How does a protein grip a surface where small hydrophobic side chains are mixed with charges, amides and exposed backbone? That is the problem posed by this site on Aflv_0099, an RNA-binding protein from Bacillota. The site spans helix, strand and loop, and any polar group that a binder covers there gives up its water and needs a new partner.

The target sequence is: MSYEKVAQAKQIVVGTKQTVRALKDGNVKEVVVAEDADVAVIEKVVKAANDRNVPILKVDSTKKLGKACGIDVGAAAVAIIR

The starting binder is a nanobody of 121 residues: EVQLVESGGRLVRTGGSLRLSCAASGFTSSIRFMGWFRQAPGKEREVVAAIFIRDGSTWHADFVKGRFTISRDNAKNTVYLQMNSLKPEDTAVYYCAARAIGGSGRYQLYWGQGTQVTVSS

Nothing here has been measured at the bench; the structures and the effects on binding all come from computation. Residues are numbered sequentially along each chain, without an antibody numbering scheme.

In the starting model, the binder's CDR3 loop lies along the target from Val6 to Val14, while CDR1 and CDR2 sit by target Gly70 and framework residues meet target Glu4 and Gln8. Each mutant makes one swap in the running best, which is at first this starting design.

Does F52L leave the target bound more firmly in the model than the running best does?

Prediction: No, about as firmly. In CDR2, Phe52 rests against target Lys67 and Gly70. Leucine keeps only the Gly70 contact, while elsewhere binder Gln108 gains packing against target Lys10. A smaller hydrophobic group seems adequate but offers no advantage, and Phe52 stays.

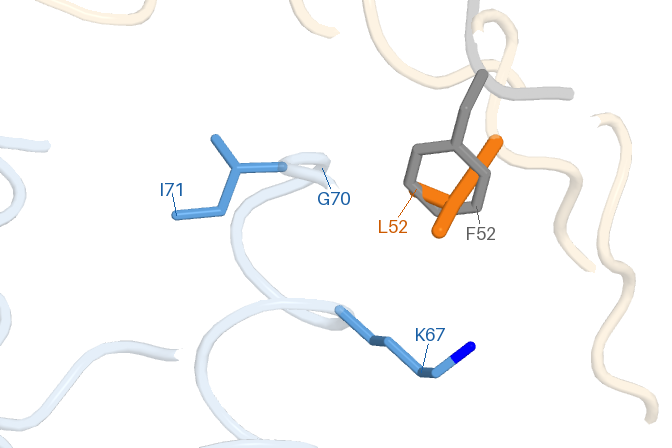
F52L beside target Lys67, Gly70 and Ile71, with the old side chain in gray, the new one in orange and target residues in blue. Dashes in these pictures mark polar contacts in a single prediction; some don't hold up in repeat predictions, and the text doesn't count them.

Quick check on R32Q: is the expected result a gain, a loss or a wash?

Prediction: A large loss. Arg32 in CDR1 only grazes target Gly70, yet the glutamine mutant cannot be placed reliably on the target. So faint a contact does not explain the result; the arginine may matter through its charge or by shaping the loop.

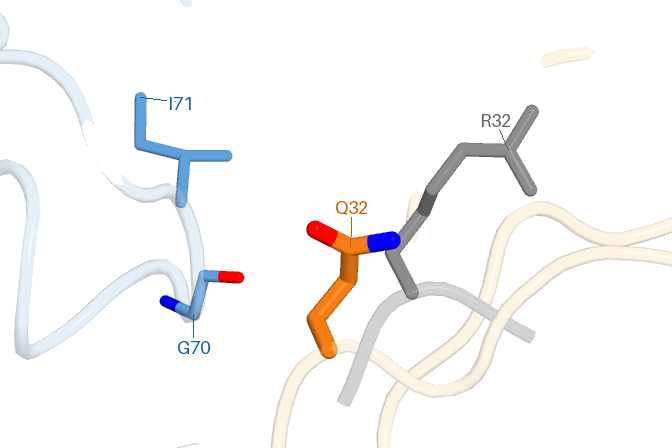
R32Q near target Gly70 and Ile71.

Is predicted binding gained or reduced with R106H?

Prediction: Neither; it is essentially unchanged. Arg106 in CDR3 lies against target Val13, and histidine touches both Val13 and Gln11. The long, positively charged side chain appears dispensable beside this strand, but the swap brings no benefit and is not kept.

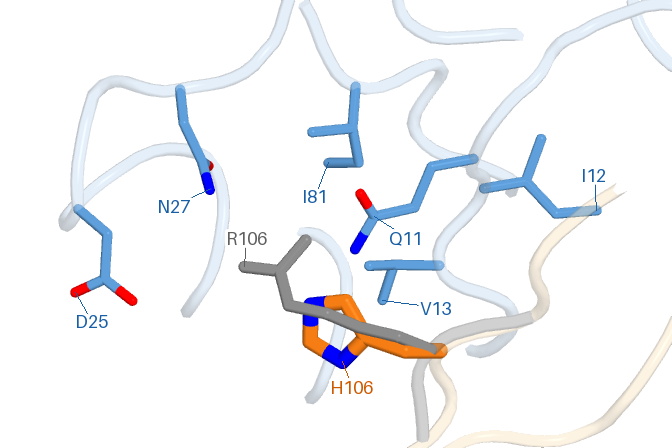
R106H with target Gln11, Ile12, Val13 and nearby residues.

Does R99L strengthen the binder's modelled hold on the target?

Prediction: No, binding gets much weaker. Arg99 in CDR3 hydrogen-bonds to the backbone of target Val6, Ala7 and Ala9 and leans on Ile12. Arginine suits the place where a helix gives way to a loop and leaves carbonyl oxygens available. Leucine's side chain cannot donate hydrogen bonds, which probably explains why no dependable complex emerges.

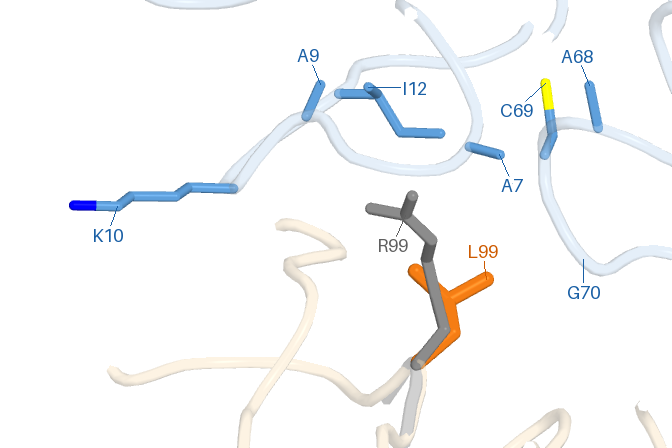
R99L laid onto the earlier design's pose, near target Ala7, Ala9, Ile12 and Cys69.

Claim: the Y107K mutant is computed to bind better than the running best. Agree or disagree?

Prediction: Disagree; it binds far worse. Tyr107 in CDR3 pairs its backbone with that of target Ile12 and nestles among Ile12, Val14 and Ile71. With lysine, the binder's placement becomes uncertain. Lysine could in principle make the same backbone bond, so the likely cost is trading a broad ring for a charge in a hydrophobic patch.

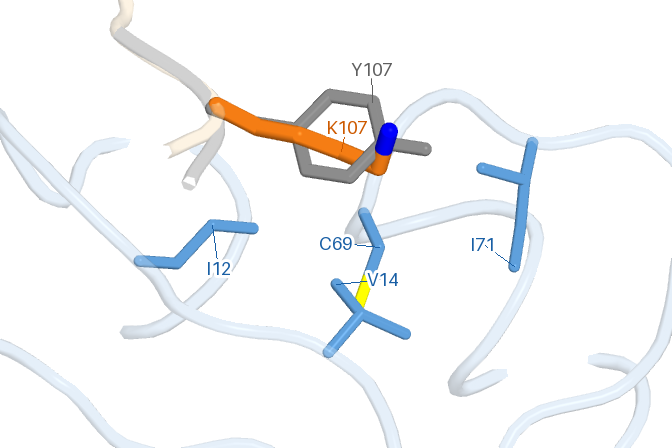
Y107K among target Ile12, Val14, Cys69 and Ile71.

Judge the R99W mutant: does predicted binding drop?

Prediction: Yes, it drops sharply. The model finds no convincing arrangement once the binder's Arg99 is gone. Tryptophan is large and has a hydrogen-bond donor, but its rigid ring presumably cannot reproduce arginine's fan of bonds to the backbone of target Val6, Ala7 and Ala9.

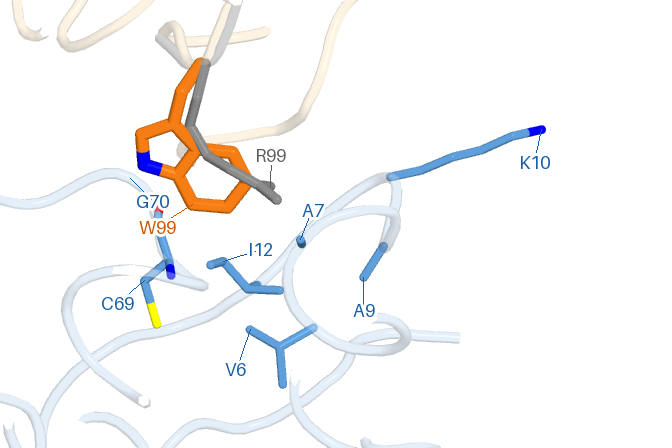
R99W superimposed on the earlier design's pose, with target Val6, Ala7, Ala9 and Ile12.

With R106S, is the target expected to be held more firmly than by the running best?

Prediction: No, about as firmly. Serine gives up the arginine's contact with target Val13 and touches Gln11 instead. That so short a side chain serves suggests that this CDR3 position contributes little. The running best keeps Arg106.

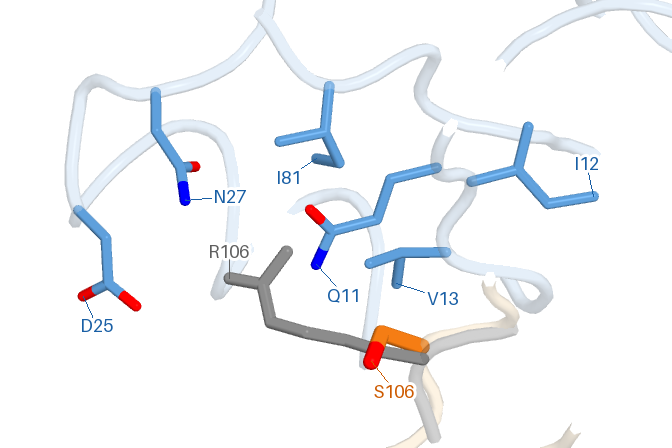
R106S alongside target Gln11, Ile12 and Val13.

Is R99E a computed gain, a loss or a wash?

Prediction: A heavy loss. Where binder Arg99 donates hydrogen bonds to the target backbone, glutamate would bring a negative charge toward carbonyl oxygens, and no trustworthy bound structure results. Hydrophobic, aromatic and acidic replacements all fare badly, pointing to a need for arginine's reach and donors.

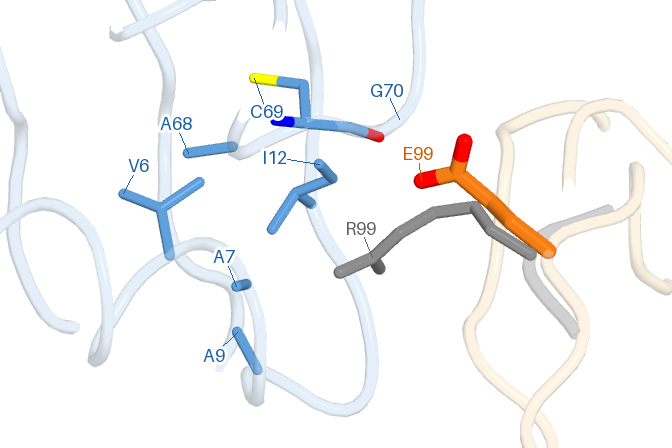
R99E placed on the earlier design's pose, near target Val6, Ala7, Ala9 and Cys69.

Does D55S raise or reduce modelled binding?

Prediction: It raises it. Asp55 in CDR2 hardly meets target Asp72, whereas serine rests against it and forms a hydrogen bond. Binder Gln108 also gains packing against target Lys10. The swap plausibly replaces repulsion between acids with a favorable hydroxyl contact. This mutant becomes the running best.

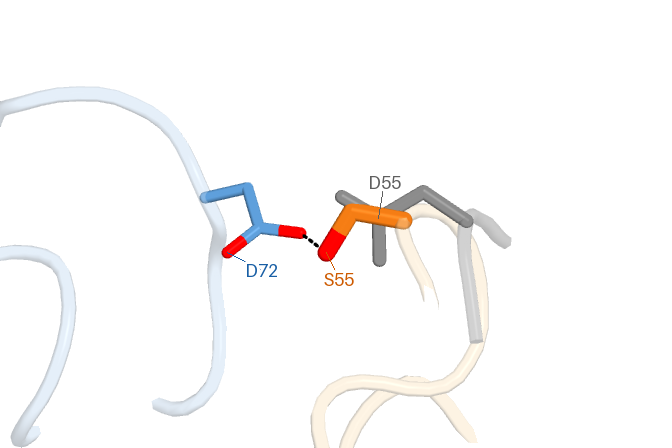
D55S next to target Asp72.

Is L109D expected to strengthen binding to the target?

Prediction: No, it greatly weakens it. Leu109 in CDR3 covers target Gln8, Ala9 and Lys10 and makes a backbone-to-backbone hydrogen bond with Lys10. The aspartate mutant has no well-defined position on the target, perhaps because its short, charged side chain covers less surface and is costly to remove from water.

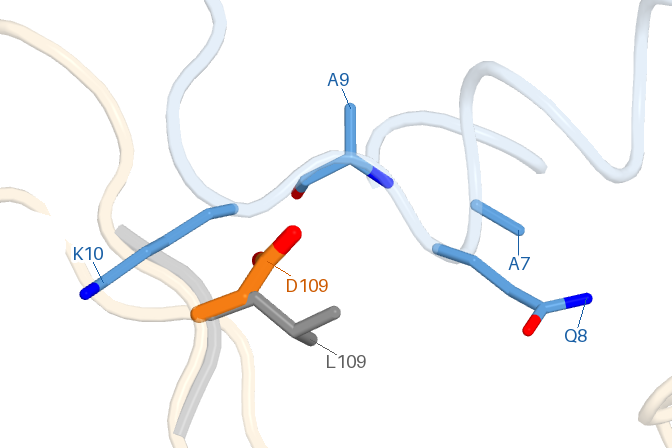
L109D overlaid on the earlier design's pose, beside target Ala7, Gln8, Ala9 and Lys10.

Claim: L109I makes a better predicted binder than the running best. Agree or disagree?

Prediction: Disagree; it is much worse. Isoleucine matches leucine in size and greasiness, yet the fit against target Gln8 through Lys10 is no longer modelled with confidence. Branching next to the backbone may disturb the packing or the hydrogen bond to Lys10. Shape appears to count as well as hydrophobicity.

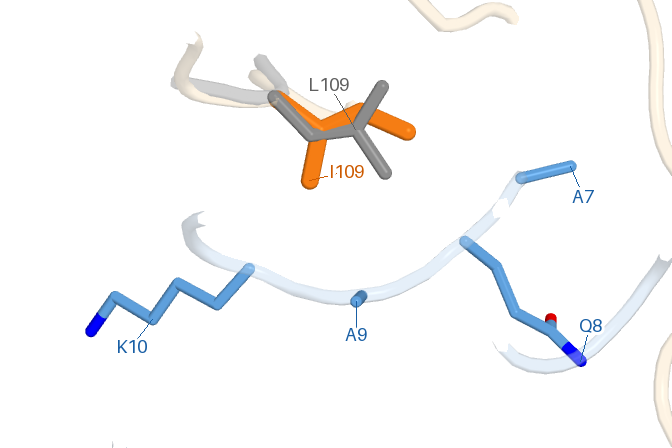
L109I by target Ala7, Gln8, Ala9 and Lys10.

Consider the S104P mutant: does computed binding fall?

Prediction: No, it climbs. Ser104 in CDR3 brushes target Val13 and Gln18, and proline only skims Gln18, so the contacts do not account for the gain. Proline restricts the backbone and may steady the loop in its bound shape. S104P joins D55S in the running best.

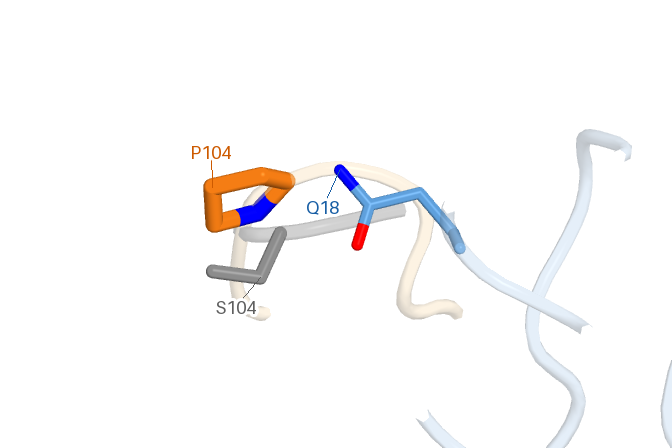
S104P near target Gln18.

Would you expect R106L to leave the target more firmly bound than the running best does?

Prediction: No, the hold is about the same. Contact shifts from target Val13 with arginine to Gln11 with leucine, as it does with serine. A hydrophobic side chain seems to find nothing extra here, and the swap is set aside.

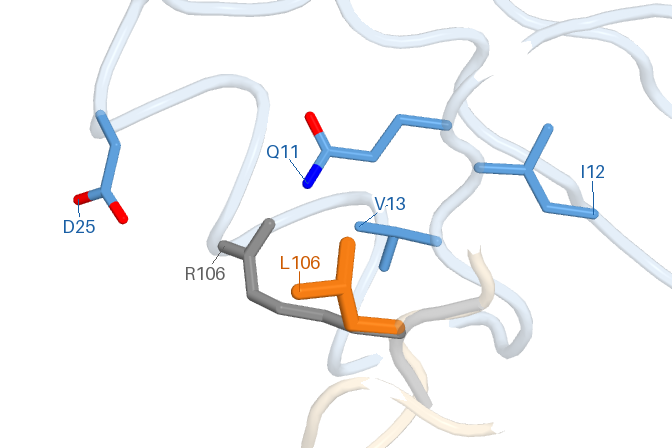
R106L with target Gln11, Ile12, Val13 and Asp25.

What does the model make of F33A: gain, loss or wash?

Prediction: A large gain. Phe33 in CDR1 sits against target Gly70, and alanine keeps that contact with much less bulk. In the framework, binder Val47 gains a backbone hydrogen bond and packing with target Glu4. Since glycine presents only backbone, the ring may act as a spacer whose removal lets the binder settle. F33A is carried forward with D55S and S104P.

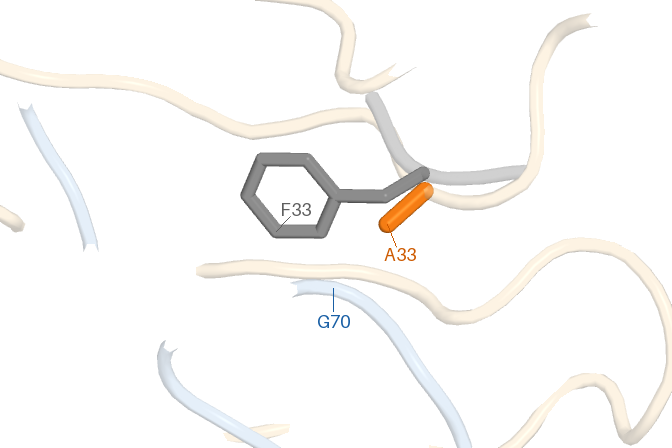
F33A opposite target Gly70.

Now that the binder has Ala33, is expected binding gained or reduced with R106L?

Prediction: Neither; it stays about level. In this running best, Arg106 makes only glancing contact with target Ile12 and Val13, and leucine again lies against Gln11. The position remains tolerant in the new background, and arginine is retained.

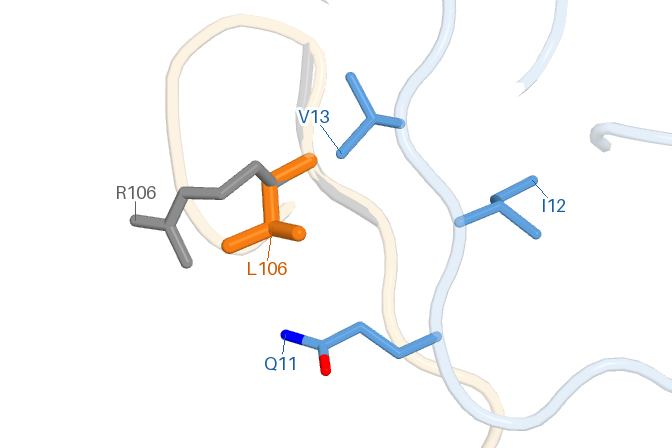
R106L beside target Gln11, Ile12 and Val13.

Does Q108Y strengthen computed binding?

Prediction: No, binding stays about the same. Gln108 in CDR3, which bonds to the backbone of target Lys10 in the starting design, now scarcely reaches Lys10 and Gln11. Tyrosine settles against Gln11, but covering this flexible polar residue apparently earns little. The swap is not adopted.

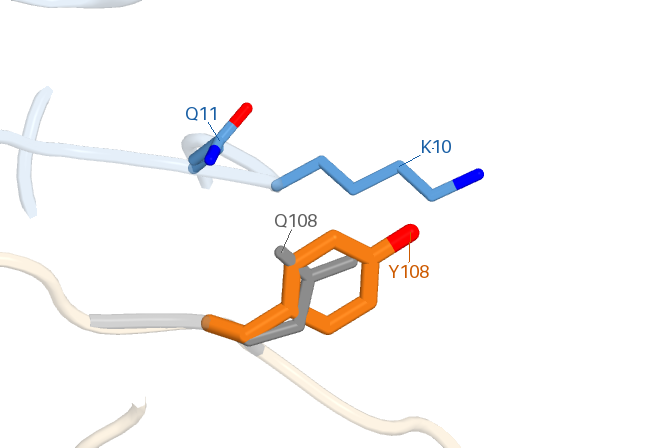
Q108Y near target Lys10 and Gln11.

Claim: the Q108E mutant outbinds the running best in the model. Agree or disagree?

Prediction: Disagree; they are about equal. Glutamate turns glutamine's marginal contacts into packing and a hydrogen bond with target Gln11. That bond may simply replace one made with water, so an added contact need not mean a better design. Gln108 remains.

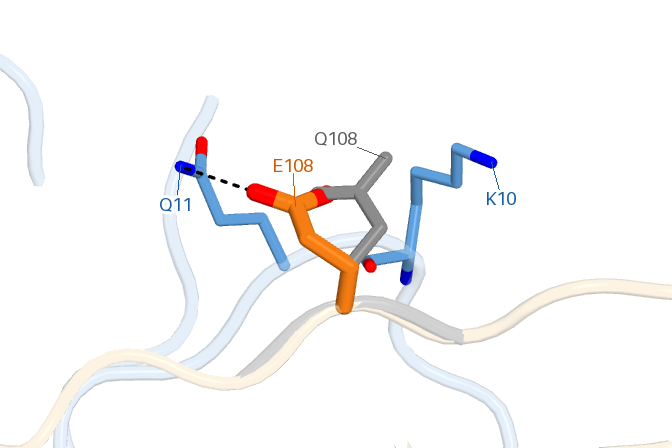
Q108E with target Lys10 and Gln11.

Judge the G105M mutant: does modelled binding drop?

Prediction: Yes, it drops. Gly105 in CDR3 shares a backbone hydrogen bond with target Val14. Methionine preserves it and adds packing against Val14 and Gln18, so the contacts alone do not explain the decline. The loop may need a backbone conformation that glycine adopts more easily. Gly105 is kept.

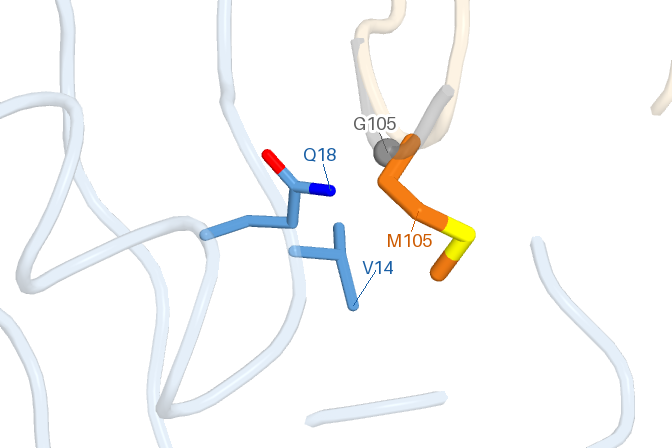
G105M beside target Val14 and Gln18.

The best design overall carries F33A, D55S and S104P. It is predicted to bind far better than the start, and its interface is modelled with confidence.

Its sequence is: EVQLVESGGRLVRTGGSLRLSCAASGFTSSIRAMGWFRQAPGKEREVVAAIFIRSGSTWHADFVKGRFTISRDNAKNTVYLQMNSLKPEDTAVYYCAARAIGGPGRYQLYWGQGTQVTVSS

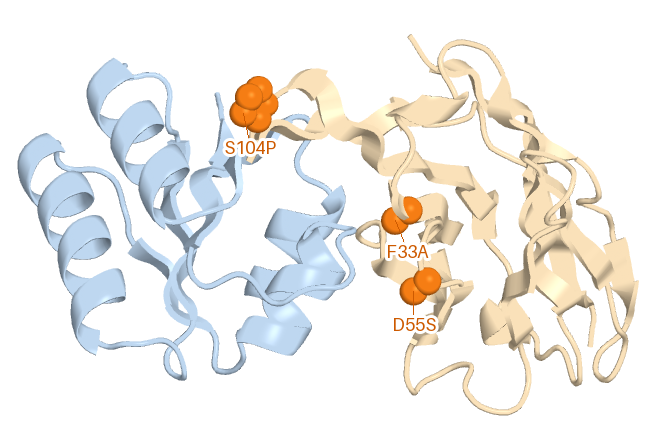
The whole final complex, with the target in pale blue, the binder in pale orange and the side chains that differ from the start as orange spheres.

For this target, the predictions favor a binder whose CDR3 satisfies exposed backbone. Arg99 supplies hydrogen bonds to the main chain of target Val6, Ala7, Ala9 and, in the final model, Cys69. Binder Gly105, Tyr107 and Leu109 pair their backbones with target Val14, Ile12 and Lys10, respectively. The favored residues are glycine at 105, tyrosine at 107 to cover the hydrophobic patch, and specifically leucine at 109, with proline at 104 possibly steadying the loop.

Around that core, the models favor a small side chain at binder position 33 facing target Gly70, and a neutral hydroxyl at 55, which joins binder Ser57 in bonding to target Asp72. Either phenylalanine or leucine serves at 52 in the starting background, and Arg32 is worth keeping although its role is unclear. Framework residues Phe37, Arg45 and Trp111 surround target Gln8 while Val47 meets target Glu4, though no mutant tests them. Binder positions 106 and 108 accept varied chemistry with little predicted effect.

The predictions argue against replacing the binder's Arg99, putting lysine at 107 or aspartate or isoleucine at 109, placing bulk at 33 or 105, and facing target Asp72 with another acid.